# Substitutions in a minibinder against a SlyX homolog

The target is the protein SlyX homolog from Alteromonadaceae.

Target sequence: MSDDLLSQIEQLQTQVAFQEDTIEQLNRALSDQQMQIDQMNFKIKHMTQRMKQIEPSNIADQSEEIPPPHY

Starting binder sequence: SRAARARRRRELRRIRRGDVAGRADEDGVAARAQAEIEELQAELEDDPFNEAINQRVSELKKERDTAKVHSGKLTTRIALVDLEIAVLSAMD

Here is the predicted structure of the unmutated complex.
């Protein structure tokens, strides 16, 4: 009974060690993916801000202006 | 034997104390990283295209999440230690 329980604990300790290694691997992969997502979000925010600047500026004219074609 | 079980329980209690202390350290790392993330994200509101701050936030998220994984690992190890102590005690 108690020796069987000690054997079961040893088996669980082995399973836990295996699962811990798997969790560490998944954490590394998830962290890498999160970093990629953060970089993409940063670039999207930057592009969105640039689009806001073009939109007001475009009203002012130009590609229509600059003189337009020569333009 | 009873003496061997007593020696093993003493060793397990030493291990447990170390694991509890280690978990507290990892929880502290996670908490400090989270606080710094929040501070830097507030700074990004005033400087939203600061690539260095954005990169630092990403690094802190990795540190926080790794510390949380390590804390959970120690929580599981503590539970297994407690179980073995209980079984050894029941054998006496």
């Amino acid at each position: 009974m108690s020796d069987d329980l000690l054997s079961q604990i040893e088996q669980l300790q082995t399973q836990v060690a295996f699962q811990e290694d798997t969790i560490e691997q998944l954490n590394r992969a998830l962290s890498d993916q999160q970093m990629q997502i953060d970089q993409m979000n940063f670039k999207i925010k930057h592009m969105t801000q640039r689009m806001k600047q073009i939109e007001p500026s475009n009203i002012a004219d130009q590609s229509e202006e600059i003189p337009p074609p020569h333009y | 034997s009873r003496a061997a079980r007593a020696r093993r329980r003493r060793e397990l209690r030493r291990i447990r104390r170390g694991d509890v202390a280690g978990r507290a350290d990892e929880d502290g790392v996670a908490a400090r990283a989270q606080a710094e993330i929040e501070e830097l994200q507030a700074e990004l509101e005033d400087d939203p295209f600061n690539e260095a701050i954005n990169q630092r936030v990403s690094e802190l998220k990795k540190e926080r999440d790794t510390a949380k994984v390590h804390s959970g690992k120690l929580t599981t190890r503590i539970a297994l230690v407690d179980l073995e102590i209980a079984v050894l005690s029941a054998m006496d």

All structures and binding effects here are computed, and only experiments could confirm them.

## 1. S58E

What happens when binder S58 becomes glutamate?

Prediction: S58E is far inferior by the score to the starting design, which remains the parent (the best design so far). In the binder's second helix, S58 touches target M35 and hydrogen-bonds to target D38. The variant cannot be placed reliably, perhaps because glutamate is longer and repels that aspartate.

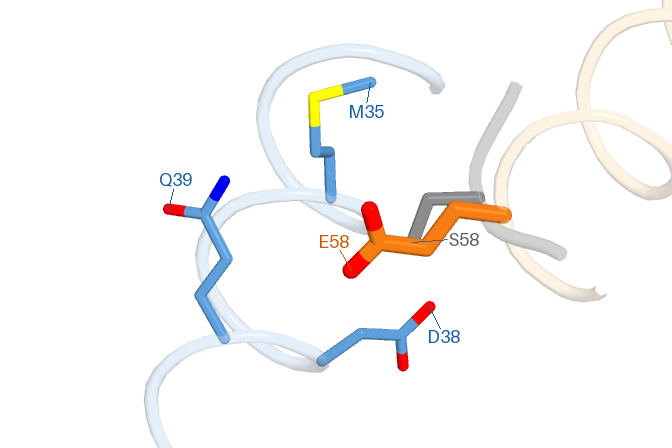
S58E beside target M35, D38 and Q39, with the old side chain gray, the new one orange and target residues blue. These views use one predicted model apiece and draw its polar contacts as dashes; the discussion ignores those that don't recur across predictions.

## 2. P48D/K62Y/L80Y/V87H

How do a loop aspartate and three helical rings fare?

Prediction: The variant greatly underperforms in silico, leaving its binding geometry uncertain. In the parent, P48 grazes target F42, K62 meets target S31, L80 covers target Q13 and V16, and V87 meets target L6 and I9. Larger polar rings may suit the hydrophobic patches poorly, though no substitution is isolated.

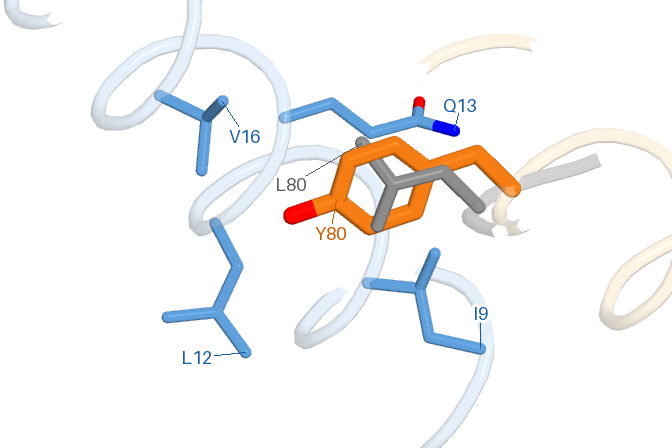
L80Y with target I9, L12, Q13 and V16.

## 3. E51Y/K61R/R77K/L80F

What comes of exchanging basic residues and adding two aromatics?

Prediction: This combination is inferior by the score. The parent's K61 and R77 form salt bridges with target D38 and E20, while its E51 and L80 provide packing. Both positive charges survive, suggesting that reach or bulk matters, but the variant has no dependable placement to inspect.

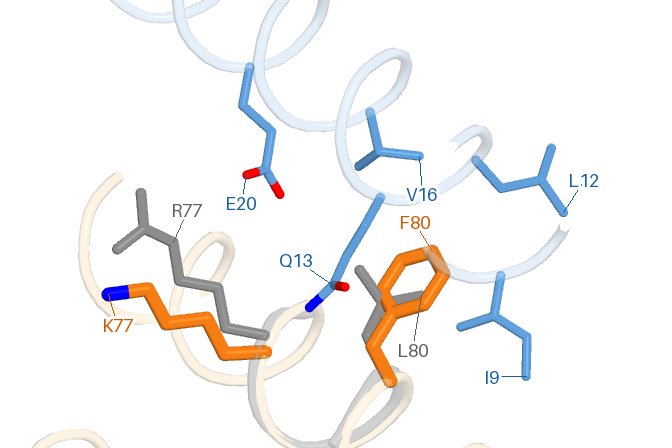
L80F and R77K with target Q13, V16 and E20.

## 4. T66Y

Can tyrosine stand in for binder T66?

Prediction: T66Y underperforms the parent in silico. Midway along the second helix, threonine hydrogen-bonds to target N27. Tyrosine's hydroxyl may sit too far out to do likewise, although its contacts remain unresolved.

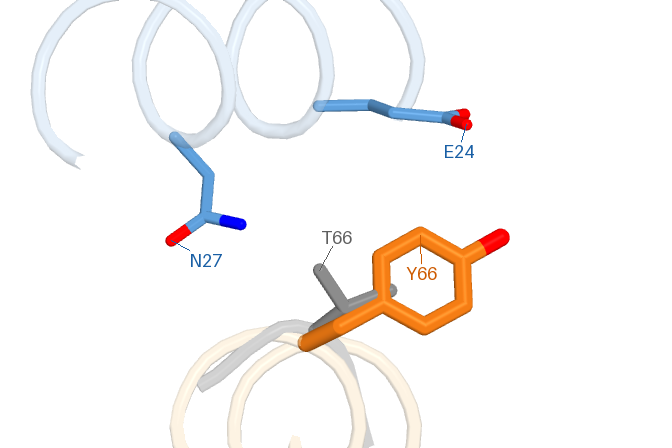
T66Y with target E24 and N27.

## 5. F49K/E51R/T76V/V87A

How do two new positive charges combine with two small nonpolar residues?

Prediction: The result is far inferior by the score, with no trustworthy bound model. The parent's loop residue F49 rests against target K45, H46 and Q49, and its E51 against target F42. Binder T76 meets target V16, and binder V87 target L6 and I9. Repulsion near target K45 or reduced packing could contribute.

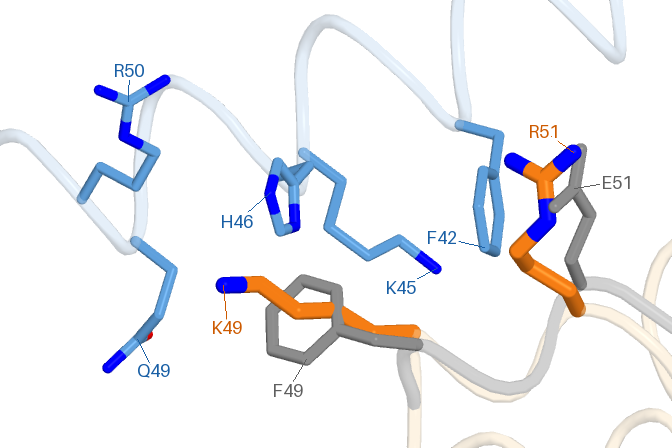
F49K and E51R laid onto the earlier design's pose, with target F42, K45, H46, Q49 and R50.

## 6. D19Y

What does tyrosine do at binder position 19, in the first helix?

Prediction: D19Y outperforms the starting design in silico and becomes the parent. Neither aspartate nor tyrosine touches the target consistently, so contacts do not explain the gain.

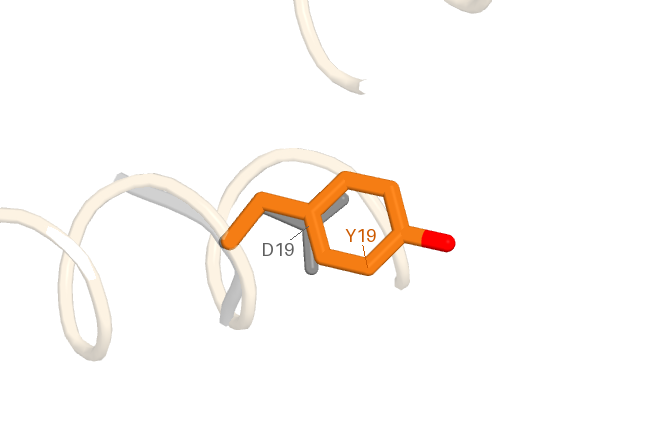
D19Y, with no target residue near enough to draw.

## 7. R77T

Can threonine replace binder R77?

Prediction: By the score, R77T is far inferior. Arginine forms a salt bridge with target E20, and short, neutral threonine offers neither its reach nor its charge. That loss may explain why the variant finds no clear placement.

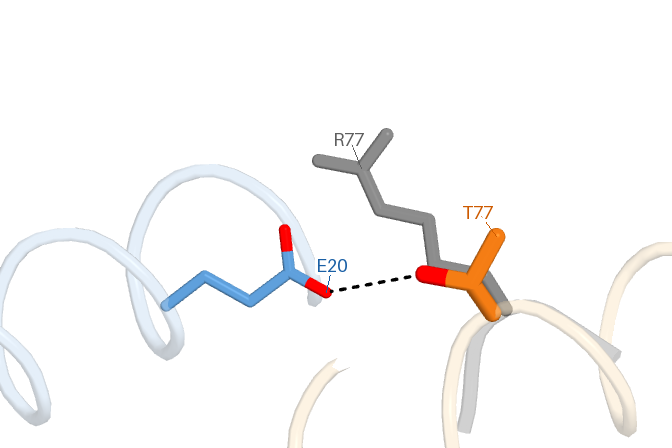
R77T with target E20.

## 8. K61Q

What if binder K61 becomes glutamine?

Prediction: The variant underperforms heavily in silico, and its docking is uncertain. Lysine pairs with target D38. Glutamine is fairly long and polar but cannot form a salt bridge, suggesting that the charge matters.

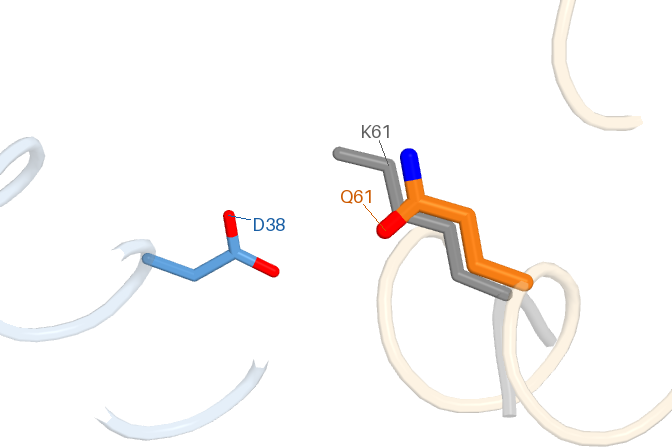
K61Q with target D38.

## 9. K73H

How does histidine fare in place of binder K73?

Prediction: K73H is superior by the score and joins D19Y in the parent. Lysine lies against target E20. Histidine keeps that contact, reaches target I23 and hydrogen-bonds to target E24, so a compact polar ring seems to suit this partly acidic, partly hydrophobic site. Elsewhere, binder E84 gains a hydrogen bond to target Q13.

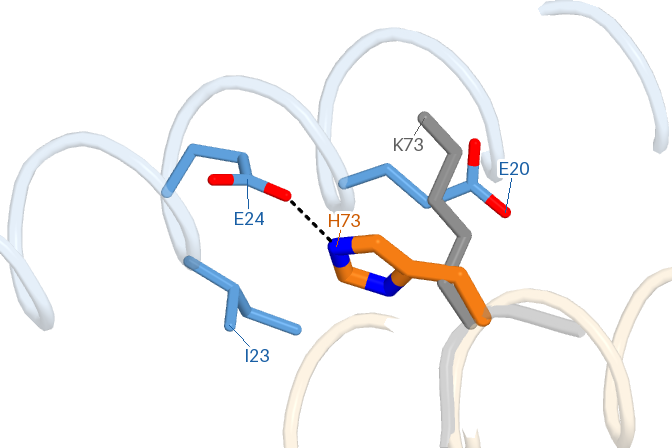
K73H with target E20, I23 and E24.

## 10. H70N

What follows when binder H70 becomes asparagine?

Prediction: H70N is about level by the score and is not kept. Histidine hydrogen-bonds to target E24, whereas the shorter asparagine makes no lasting contact. Binder E84 also loses its bond to target Q13, but binder H73 gains packing against target E24, which may compensate.

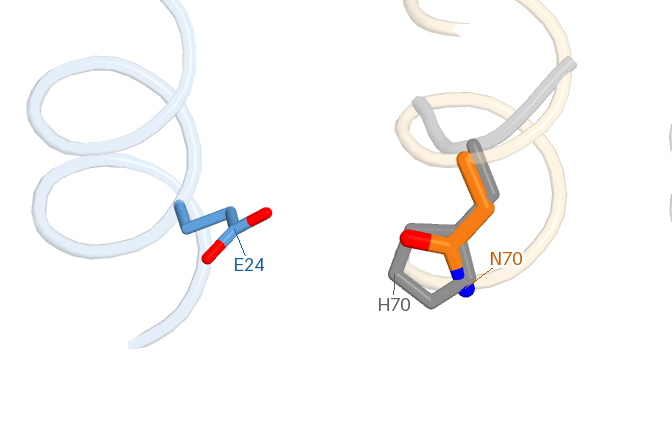
H70N with target E24.

## 11. R5F/S58Y/E84I/L88Y

What do three aromatics and an isoleucine bring?

Prediction: Together they greatly underperform in silico. Binder position 5 stays off the interface, while binder Y88 retains contact with target L6. Binder Y58 touches target S31 and M35, but target D38 loses both its hydrogen bond from position 58 and its salt bridge with binder K61. Binder I84 still meets target I9 but cannot hydrogen-bond to target Q13. These polar losses plausibly contribute.

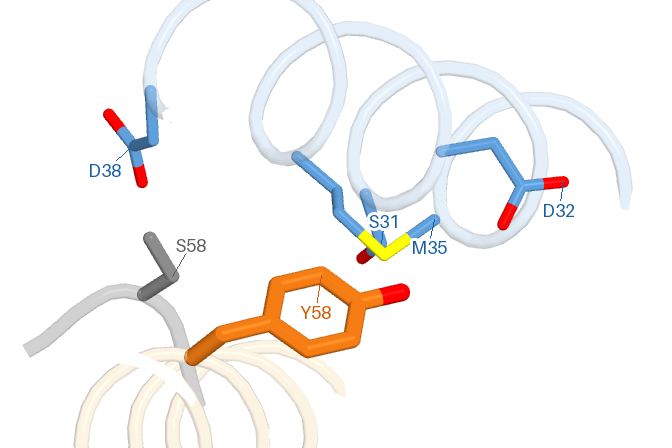
S58Y with target S31, D32, M35 and D38.

## 12. E51K/H70L/H73F/L83Y

How does a charge reversal fare alongside three substitutions farther along the helix?

Prediction: This variant is far inferior by the score. The parent's histidines both hydrogen-bond to target E24, which leucine and phenylalanine side chains cannot do. Its E51 and L83 contact target F42 and I9, respectively. Without a reliable model of the new complex, the cause stays open.

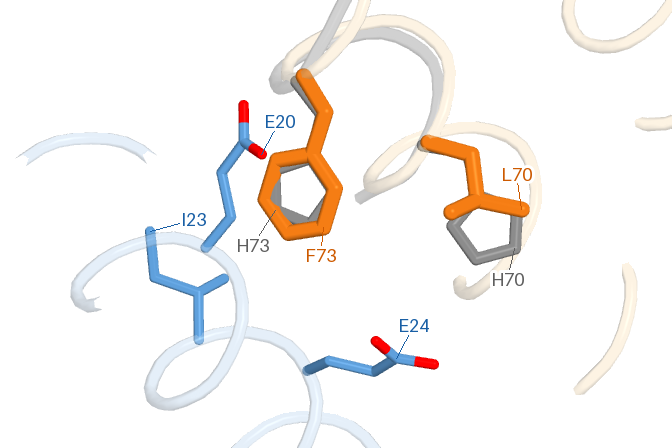
H73F and H70L with target E20, I23 and E24.

## 13. E43R/F49L/H70Q/L74F

What results from substitutions across both helices and the loop?

Prediction: The variant outperforms the parent in silico, and all four substitutions carry forward. Binder L49 preserves phenylalanine's contacts with target K45, H46 and Q49. Binder Q70 keeps the hydrogen bond to target E24, against which binder H73 now also packs. Binder positions 43 and 74 lack persistent target contacts before and after. No single substitution can be credited.

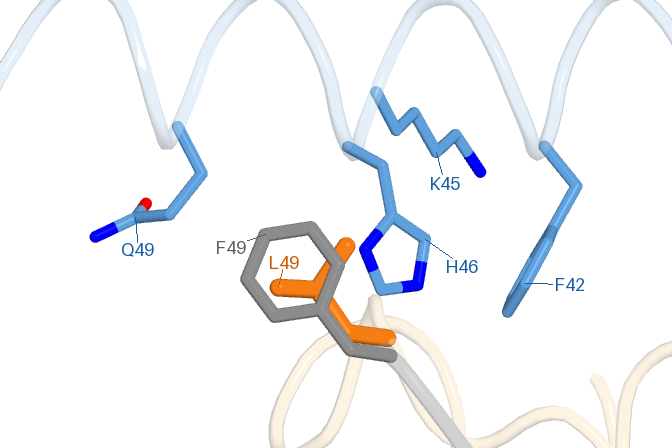
F49L with target F42, K45, H46 and Q49.

## 14. E51D/K62I/R77I/L80K

What if charged and hydrophobic residues are redistributed along the second helix?

Prediction: The outcome is far inferior by the score, with the binding geometry unresolved. R77I removes the charge that pairs with target E20, and L80K puts a charge where leucine covers target V16. The parent's contacts from E51 and K62 to target F42 and S31 may also suffer.

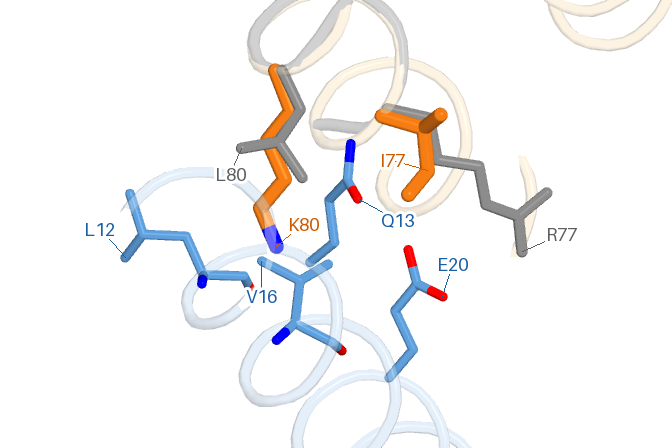
L80K and R77I laid onto the earlier design's pose, with target Q13, V16 and E20.

## 15. N54I/K62L/R77F/L80F

How does a more hydrophobic binding face perform?

Prediction: It underperforms by a wide margin in silico and cannot be positioned with confidence. The parent's N54, K62 and L80 supply packing, while its R77 pairs with target E20. Phenylalanine cannot replace that salt bridge, a likely cost given R77T, though the other substitutions may contribute.

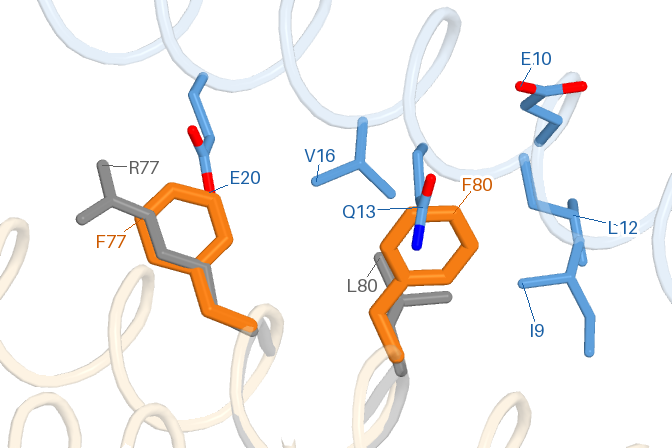
L80F and R77F laid onto the earlier design's pose, with target I9, Q13, V16 and E20.

## 16. L80E

Can glutamate take over from binder L80?

Prediction: L80E is far inferior by the score. Leucine sits against target Q13 and V16. Glutamate's contacts are uncertain, but burying a charge beside valine would probably be costly.

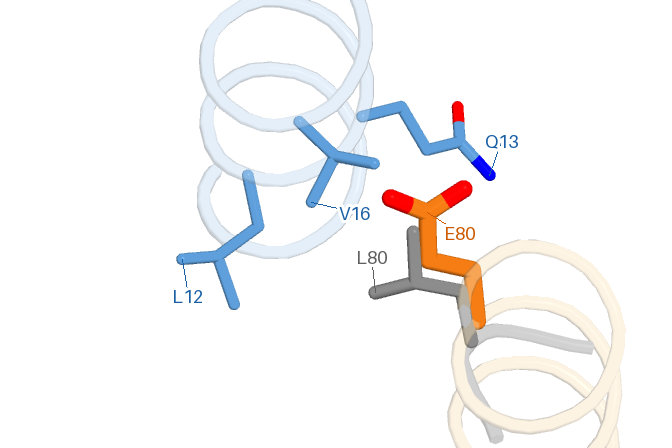
L80E laid onto the earlier design's pose, with target L12, Q13 and V16.

## 17. K62P

What does proline do at binder position 62, within the second helix?

Prediction: K62P roughly matches the parent in silico and is not adopted. Lysine rests against target S31, which proline only brushes. That contact appears dispensable, although proline's usual tendency to disrupt helices makes the tolerance surprising.

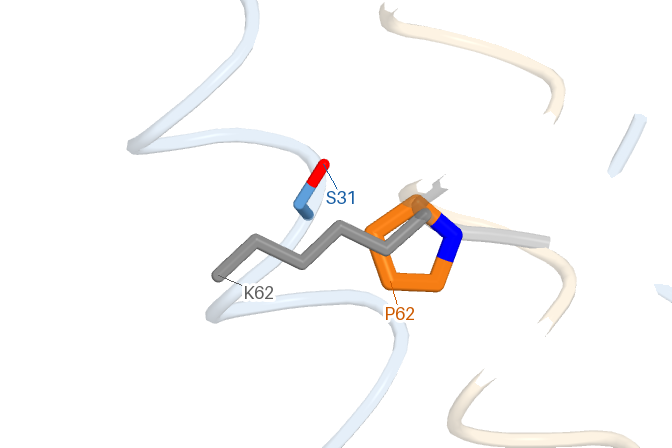
K62P with target S31.

## 18. H73I

How does isoleucine compare with binder H73?

Prediction: H73I strongly underperforms in silico. Isoleucine still touches target E20 and E24 but loses histidine's contact with target I23 and hydrogen bond to target E24. Together with K73H, this suggests that the site favors histidine's shape and polarity.

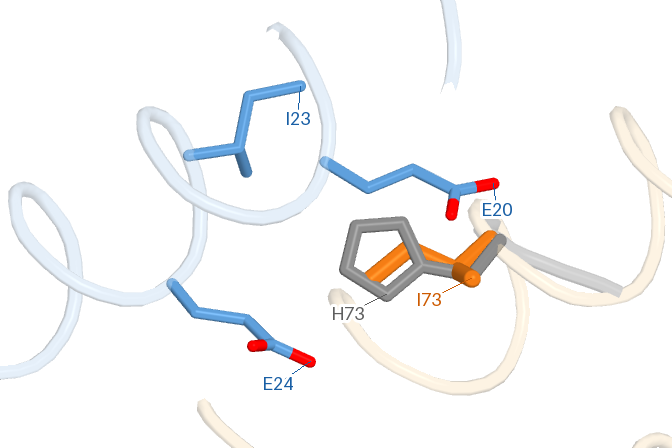
H73I with target E20, I23 and E24.

## 19. N50Y

What happens when binder loop residue N50 becomes tyrosine?

Prediction: The variant is far inferior by the score and has no reliable placement. Asparagine only grazes target F42, so its contacts do not explain the drop. A bulky ring might disturb the loop.

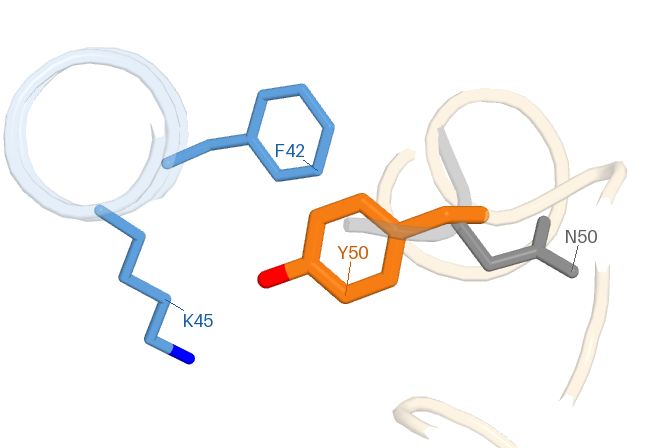
N50Y laid onto the earlier design's pose, with target F42 and K45.

## What does this target want from a binder?

The best design is variant 13, which carries D19Y/E43R/F49L/H70Q/K73H/L74F. It is far superior to the start by the score, and its interface is modelled with confidence.

Final sequence: SRAARARRRRELRRIRRGYVAGRADEDGVAARAQAEIEELQARLEDDPLNEAINQRVSELKKERDTAKVQSGHFTTRIALVDLEIAVLSAMD

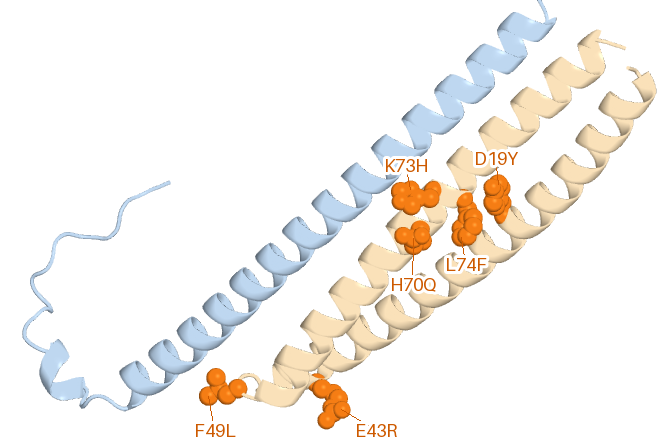
The final complex, with the target pale blue, the binder pale orange and side chains that differ from the start as orange spheres.

The predictions favor a long helix that matches the changing chemistry along the target. The acidic middle calls for positive charges at binder K61 and R77, facing target D38 and E20. It also favors small hydrogen-bonding residues at binder S58 and T66, facing target D38 and N27, and histidine at binder position 73, reaching target I23 and E24. Binder Q70 adds a hydrogen bond there, though positions 70 and 62 appear more forgiving.

Toward the target's N-terminus, the models favor aliphatic side chains at binder L80, L83 and V87, along target V16, I9 and L6, although only position 80 is tested alone. At the other end, binder E51 and N54 meet target F42, and leucine or phenylalanine fits at binder position 49. Binder Y19 helps for reasons the contacts do not reveal.

The predictions argue against neutralizing either salt bridge, placing glutamate at binder position 58 or 80, or using isoleucine at 73. They also disfavor tyrosine at 50 or 66, and every variant that adds tyrosine or phenylalanine at a target-contacting position underperforms in silico.